# Nanobody replacements against a phage head-to-tail stopper

The target is the head-to-tail stopper protein of an unclassified member of the Caudoviricetes, the tailed phages.

Target sequence: MQRNDLEADVVGAALNGDKILVLADTRDVVRPIFETIADAFQGDDGKVMDGVTIRRQNGRERIELRNGSRITFGTVRRPDSLRGLIADRVYTPDGTKVEVLRILEAVTITSPTAATLLYGIRVEA

The site combines a helical face, where small and hydrophobic side chains lie beside aspartates, with neighboring loops that present a methionine and several polar groups.

The binder is a nanobody, which starts as: QVQLQESGGGLVQAGGSLRLSCAGSGRNFSNYMMAWFRQAPGKEREFVSSISPENGKTVYRDSVKGRFTIARDNAANAVYLQMNSLKPEDTAVYYCAAWDLGSPGLYWGQGTQVTVSS

Predicted structure:
Amino acid sequence: MQRNDLEADVVGAALNGDKILVLADTRDVVRPIFETIADAFQGDDGKVMDGVTIRRQNGRERIELRNGSRITFGTVRRPDSLRGLIADRVYTPDGTKVEVLRILEAVTITSPTAATLLYGIRVEA
Amino acid sequence: QVQLQESGGGLVQAGGSLRLSCAGSGRNFSNYMMAWFRQAPGKEREFVSSISPENGKTVYRDSVKGRFTIARDNAANAVYLQMNSLKPEDTAVYYCAAWDLGSPGLYWGQGTQVTVSS
Repeated sequence: MQRNDLEADVVGAALNGDKILVLADTRDVVRPIFETIADAFQGDDGKVMDGVTIRRQNGRERIELRNGSRITFGTVRRPDSLRGLIADRVYTPDGTKVEVLRILEAVTITSPTAATLLYGIRVEA
Repeated sequence: QVQLQESGGGLVQAGGSLRLSCAGSGRNFSNYMMAWFRQAPGKEREFVSSISPENGKTVYRDSVKGRFTIARDNAANAVYLQMNSLKPEDTAVYYCAAWDLGSPGLYWGQGTQVTVSS
């Protein structure tokens, strides 16, 4: 899986205060994505930046910033679990089914920059 | 008074290089995440690159990876963006930012124009 802009997009959006949802096909795919993004907020010694909380619980991975941003991680395999979430940006795998994309449109709050993004490409509304 | 000031922008032909500088004053930024964003007319401001405090972990937008290099010099209280192999798509105002997530003190520079002609 190549996510060429995923880390950069997510880090930049988090610094802007966005609420971000990152989805993968399976837990085995989402966990490495989470670790890659979490590394952006840590040093080589593992020290987490002030104002950042990294929750590493399997199935509940989350990165929270004091500016109000959060990055939530999940899978597309449980679409009912996505209902009721709120995000400014959603990243979802290529080939995500239309029924899931409809749910993700509802997850996106109204904003000029709200978007559902396929990994490495923007999905137009 | 805390300030970030960018310099080094200008007009360059495609394939050329520029080095942007961001000088901090009024505060030591060595414990901050430093970042570069850019904004082209009519577009959203987009993240370009960041460098973590002290250890230098870097993040790059894929479209600039291998062409741009972020570096910090804590002794000079500065961060740099070396931009090589410039393309017209890189044309934008480039902003330096400093982020201390333990404080609402998000600092932005005023921006420096980079224009890449074909």

Numbering runs sequentially along each chain and follows no antibody scheme. The binder's framework meets the target helix spanning Ala8 to Leu15, its CDR2 loop lies near target Asp39 and Met49, and its CDR3 reaches toward target Val52 and Arg66. All structures and outcomes here are computed predictions, not measurements. Each mutant is built from, and compared with, the best design so far, called the working design.

1. K57H+V59K sends computed binding far down. In the starting CDR2, Lys57 rests against target Asp39, and Val59 against target Glu7 and Ala40. The mutant has no reliable pose, so its contacts are unknown. Losing a positive charge beside an aspartate could be costly, as could forcing a long lysine into a valine's place, but the two effects cannot be separated.

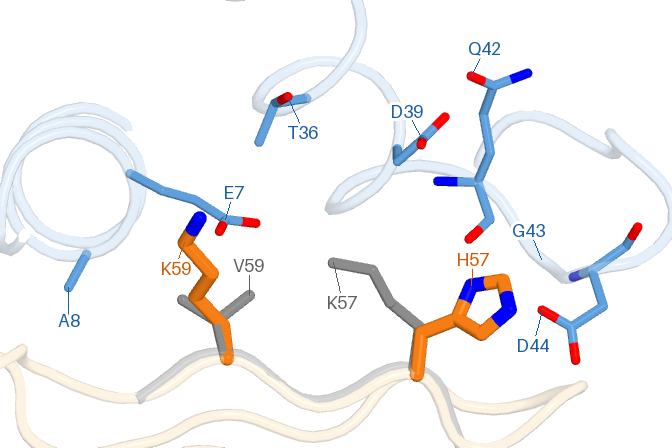
K57H+V59K is overlaid on the earlier pose near target Glu7, Asp39 and Gln42, with old side chains gray, new ones orange and target residues blue. Here and below, any dashes link polar atoms that lie close in one sampled model; the text goes by what most predictions agree on, which may be fewer bonds.

2. S50P+P53V+L101I ranks lower than the starting design. Beforehand, binder Ser50 grazes target Val11, binder Pro53 leans on target Met49, and CDR3's Leu101 nestles among target Met49, Gly51, Val52 and Leu65. This mutant cannot be placed with confidence either. Proline may distort the binder's backbone, or isoleucine's earlier branch may fit poorly, though both ideas are guesses.

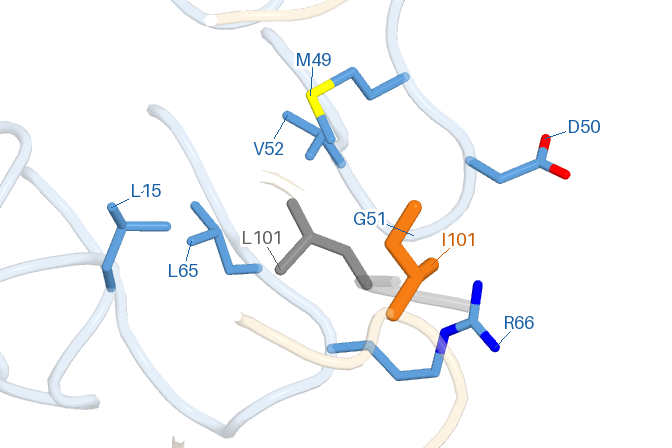
L101I is shown among target Leu15, Met49, Val52 and Leu65.

3. S50L+G56K is predicted to boost binding and becomes the working design. In CDR2, Leu50 brushes target Leu15 as well as Val11, while position 56 makes no lasting contact as glycine or lysine. Binder Pro53 and Leu101 lose touch with target Met49, and binder Val59 with target Glu7. Leucine plausibly suits the hydrophobic helix face better than serine, but such light contacts hardly explain the gain, and neither replacement is tested alone.

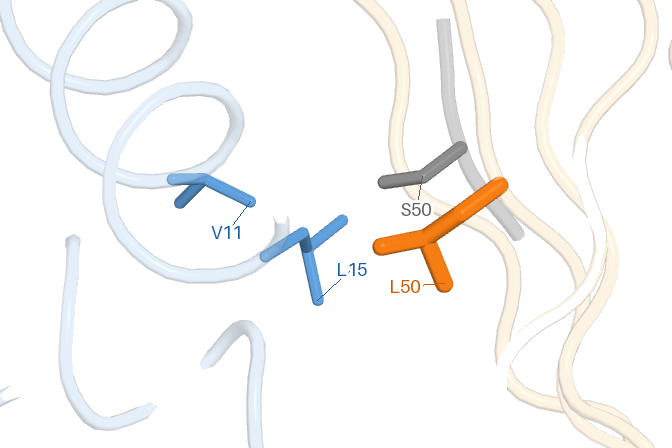
S50L is shown beside target Val11 and Leu15.

4. N55R leaves computed binding about level and is not kept. In the working design, this CDR2 asparagine has no stable partner on the target, and arginine finds none either. Binder Trp99 picks up a contact with target Val52, without evident benefit.

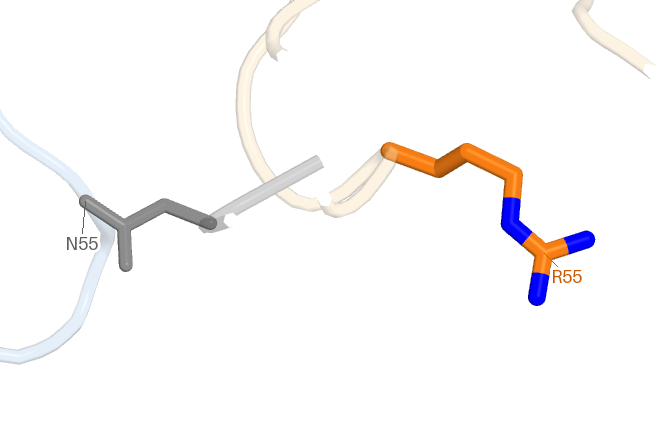
N55R is shown with the old binder overlaid on the new pose and no target residue near enough to draw.

5. N55Y+K57R is predicted to destabilize the complex. Binder Tyr55 now reaches target Gly43 and Lys47. The working design's Lys57 forms a salt bridge with target Asp39, hydrogen-bonds to its backbone, and lies along Ala40 and Met49. Arginine keeps the hydrogen bond and the Ala40 contact but gives up the salt bridge and Met49. Binder Arg61 also loses its salt bridge to target Asp5. Positive charge alone may be insufficient at position 57, although the tyrosine could share the blame.

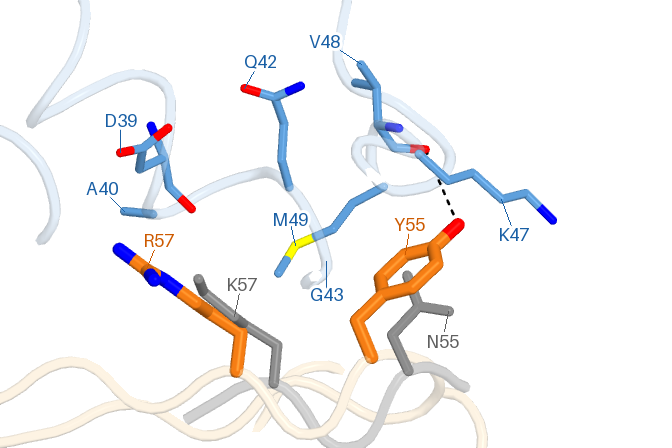
N55Y+K57R is shown with target Asp39, Ala40, Gly43, Lys47 and Met49.

6. With M33V+G102A+G105D, computed binding goes up, and all three are carried forward. In CDR1, Met33 presses against target Leu15 and Met49, whereas the shorter valine only skims Met49. In CDR3, position 102 still grazes target Arg66, and position 105 still has no steady partner. Binder Leu101 regains target Met49, while binder Arg61 loses packing against target Asp5. A smaller residue 33 might let Leu101 settle in, but the credit belongs to the set.

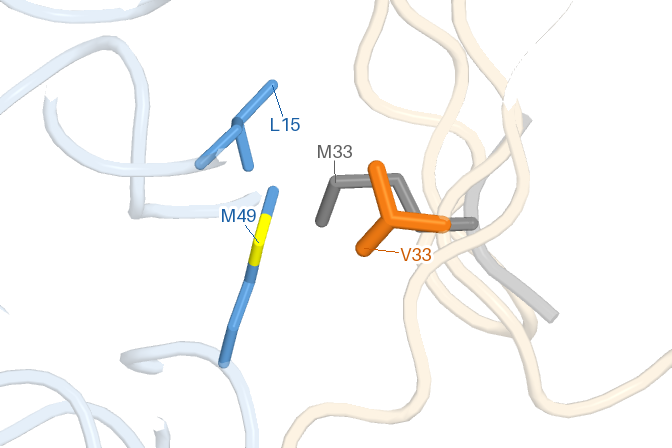
M33V is shown next to target Leu15 and Met49.

7. K57N+A102D+S103N ranks far lower. Binder Lys57 now holds target Asp39 and runs along Ala40, Gln42, Gly43 and Met49, and asparagine trades all this for a hydrogen bond to the Gln42 backbone. In CDR3, Asp102 pairs with target Arg66 but approaches the like-charged Asp50, and Asn103 drops a faint contact with target Asn67. Binder Arg61 recovers its packing against target Asp5. The lost lysine contacts seem the likeliest cause.

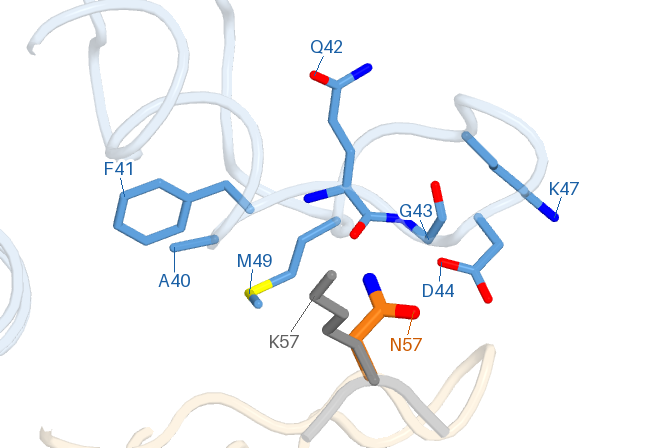
K57N is shown among target Ala40, Gln42, Gly43 and Met49.

8. S52L+K57Q+W99L is predicted to diminish binding sharply. CDR2 position 52 keeps its contact with target Met49, CDR3 position 99 stays on target Leu15, and binder Val33 closes in on Met49. Binder Gln57, however, retains only target Gly43 of the lysine's partners. A neutral amide cannot form the salt bridge to Asp39, so suspicion again falls on position 57, though it is not changed alone.

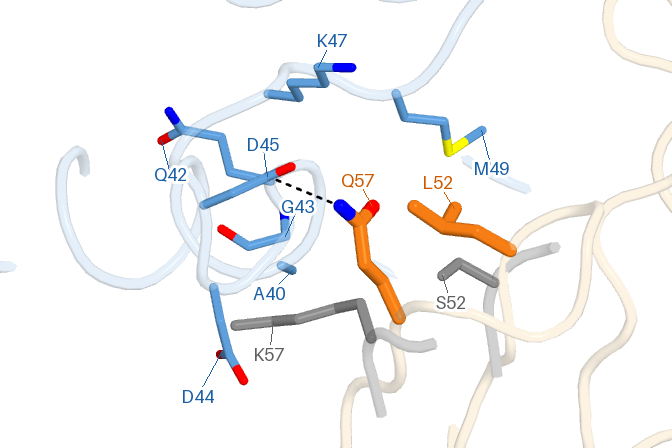
S52L+K57Q is shown with target Ala40, Gln42, Gly43 and Met49.

9. A102D alone is predicted to be harmless, but brings no clear gain, so alanine stays. The aspartate turns a glancing contact with target Arg66 into a salt bridge, and binder Lys57 adds a hydrogen bond to the backbone of target Gln42. The new ion pair may only repay the cost of shedding water. This result also suggests that A102D by itself does not account for the drop in mutant 7.

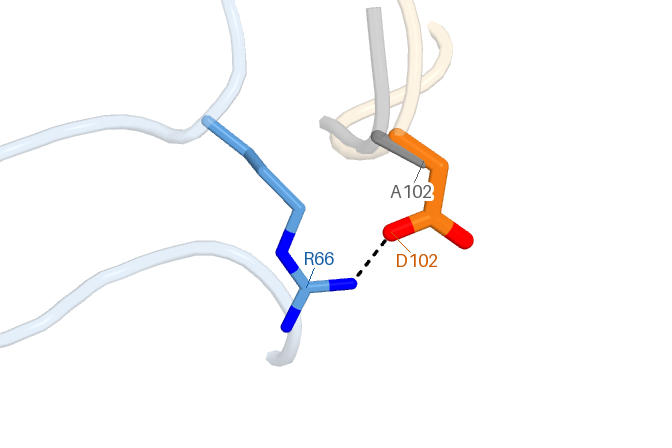
A102D is shown beside target Arg66.

10. V59S is predicted to be very harmful. The CDR2 valine sits snugly against target Ala40, which the smaller, polar serine scarcely reaches. Because this is a single replacement, the loss can be assigned to position 59. A modest hydrophobic contact appears to matter greatly here, although valine may also support the binder's local strand structure.

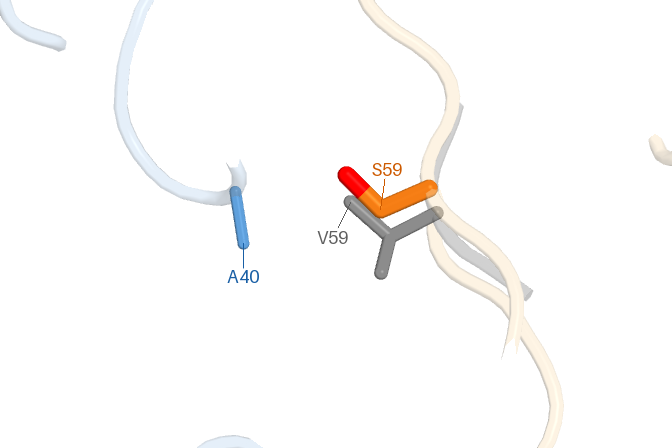
V59S is shown next to target Ala40.

11. W99V ranks higher and joins the working design. Valine keeps this CDR3 position against target Leu15 with much less bulk. Elsewhere, binder Leu101 gains target Phe41, and framework Arg61 and Asp62 settle against target Asp5, while Asp62 lets go of target Asn4. One reading is that removing the large ring lets neighboring residues seat better. That would make the similar W99L a less likely culprit in mutant 8.

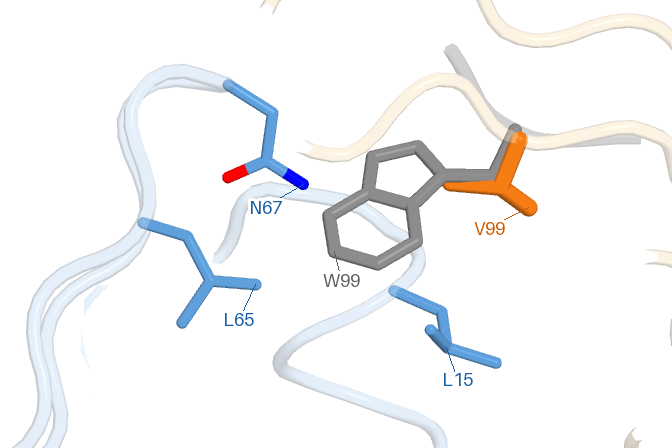
W99V is shown with target Leu15, Leu65 and Asn67.

12. L106R makes little difference to computed binding and is set aside. Leu106 in CDR3 already touches target Asn16, and arginine preserves that contact while adding hydrogen bonds to the asparagine's side chain and backbone. These bonds may simply replace ones that both partners would make with water.

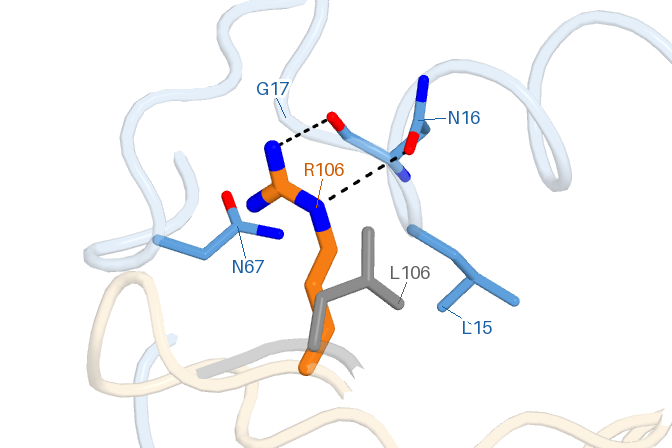
L106R is shown near target Leu15, Asn16, Gly17 and Asn67.

13. L101R+A102R+P104H is predicted to destabilize the complex severely. In the working design's CDR3, Leu101 fits against target Phe41, Met49 and Val52, and its backbone hydrogen-bonds to those of target Arg66 and Asn67. Binder Ala102 and Pro104 make only light contacts nearby. No trustworthy pose emerges for the mutant. Putting a charge into leucine's hydrophobic niche is a plausible cause, but Arg102 could also repel target Arg66, and losing proline could loosen the loop.

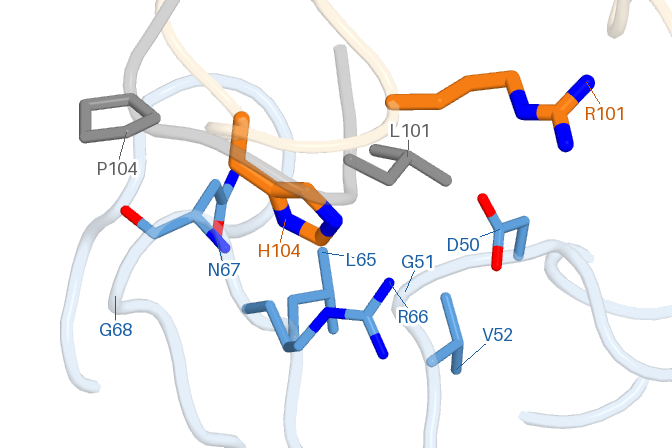
L101R+P104H is overlaid on the earlier pose near target Val52, Leu65, Arg66 and Asn67.

14. D100N+L106M ranks about the same, leaving the working design unchanged. CDR3 position 100 brushes target Asn67 with or without its charge. Binder Met106 keeps target Asn16 and extends to Leu15. Together with mutant 12, this suggests that position 106 accepts varied side chains and gains little from extra contacts.

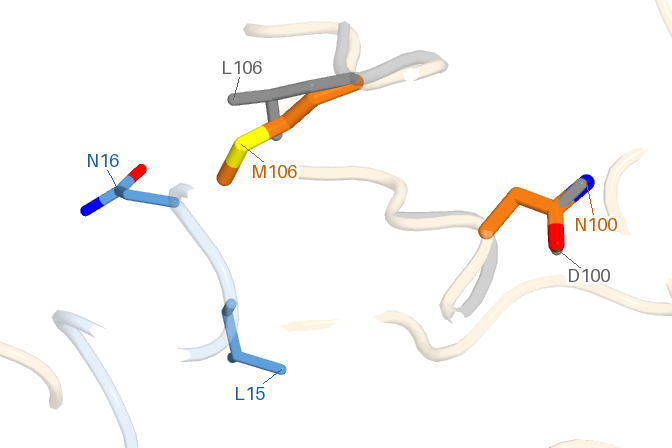
D100N+L106M is shown beside target Leu15 and Asn16.

15. With K57E+L101F, computed binding goes down steeply. Binder Glu57 still lies along target Gln42, Gly43 and Met49 but loses Ala40 and both bonds to Asp39, whose negative charge it now shares. Binder Phe101 preserves the leucine's contacts and adds target Leu15 and Leu65, while binder Ser52 parts from target Met49. Charge reversal is the more likely explanation, though crowding by the ring cannot be excluded.

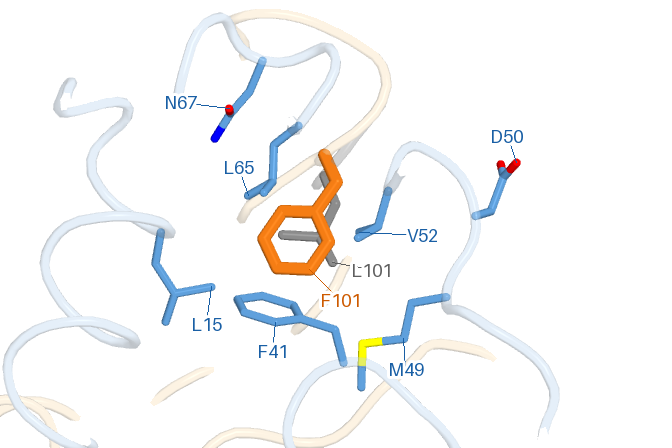
L101F is shown among target Leu15, Phe41, Met49, Val52 and Leu65.

The best design overall is mutant 11, which carries M33V+S50L+G56K+W99V+G102A+G105D. It ranks far higher than the start, and its interface is predicted with confidence.

Final sequence: QVQLQESGGGLVQAGGSLRLSCAGSGRNFSNYVMAWFRQAPGKEREFVSLISPENKKTVYRDSVKGRFTIARDNAANAVYLQMNSLKPEDTAVYYCAAVDLASPDLYWGQGTQVTVSS

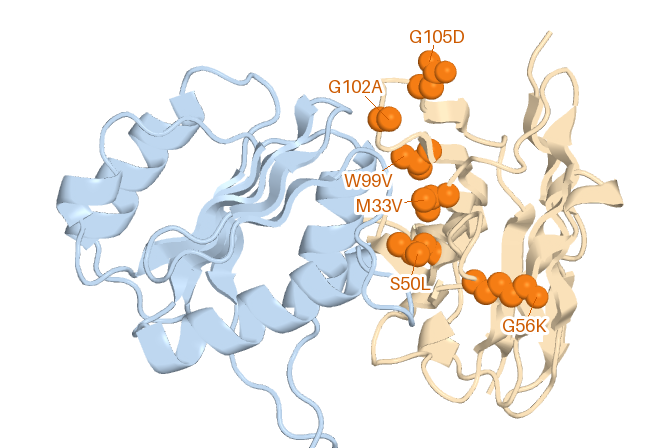
The whole final complex is shown with the target pale blue, the binder pale orange and side chains that differ from the start as orange spheres.

The predictions favor a binder with lysine at position 57, pairing with target Asp39 and lying along the adjoining loop, and valine at 59 against target Ala40. They also favor leucine at 101, meeting target Phe41, Met49 and Val52 while its backbone bonds to Arg66 and Asn67, and compact valine over tryptophan at 99, beside target Leu15. Single replacements support the choices at 59 and 99, whereas those at 57 and 101 are inferred from combinations. Binder Val33 and Leu50 are likewise favored only as members of their sets.

The framework supplies much of the remaining modelled interface, although no mutant tests it. Its Phe37 and Phe47 cover the target helix around Gly12 and Leu15, and its Glu44 and Arg61 pair with target Arg89 and Asp9, respectively.

The predictions argue against replacing binder Lys57, putting a small polar residue at 59, or loading the CDR3 tip with arginines. Extra polar bonds at binder positions 102 and 106 are tolerated but add little to expected binding.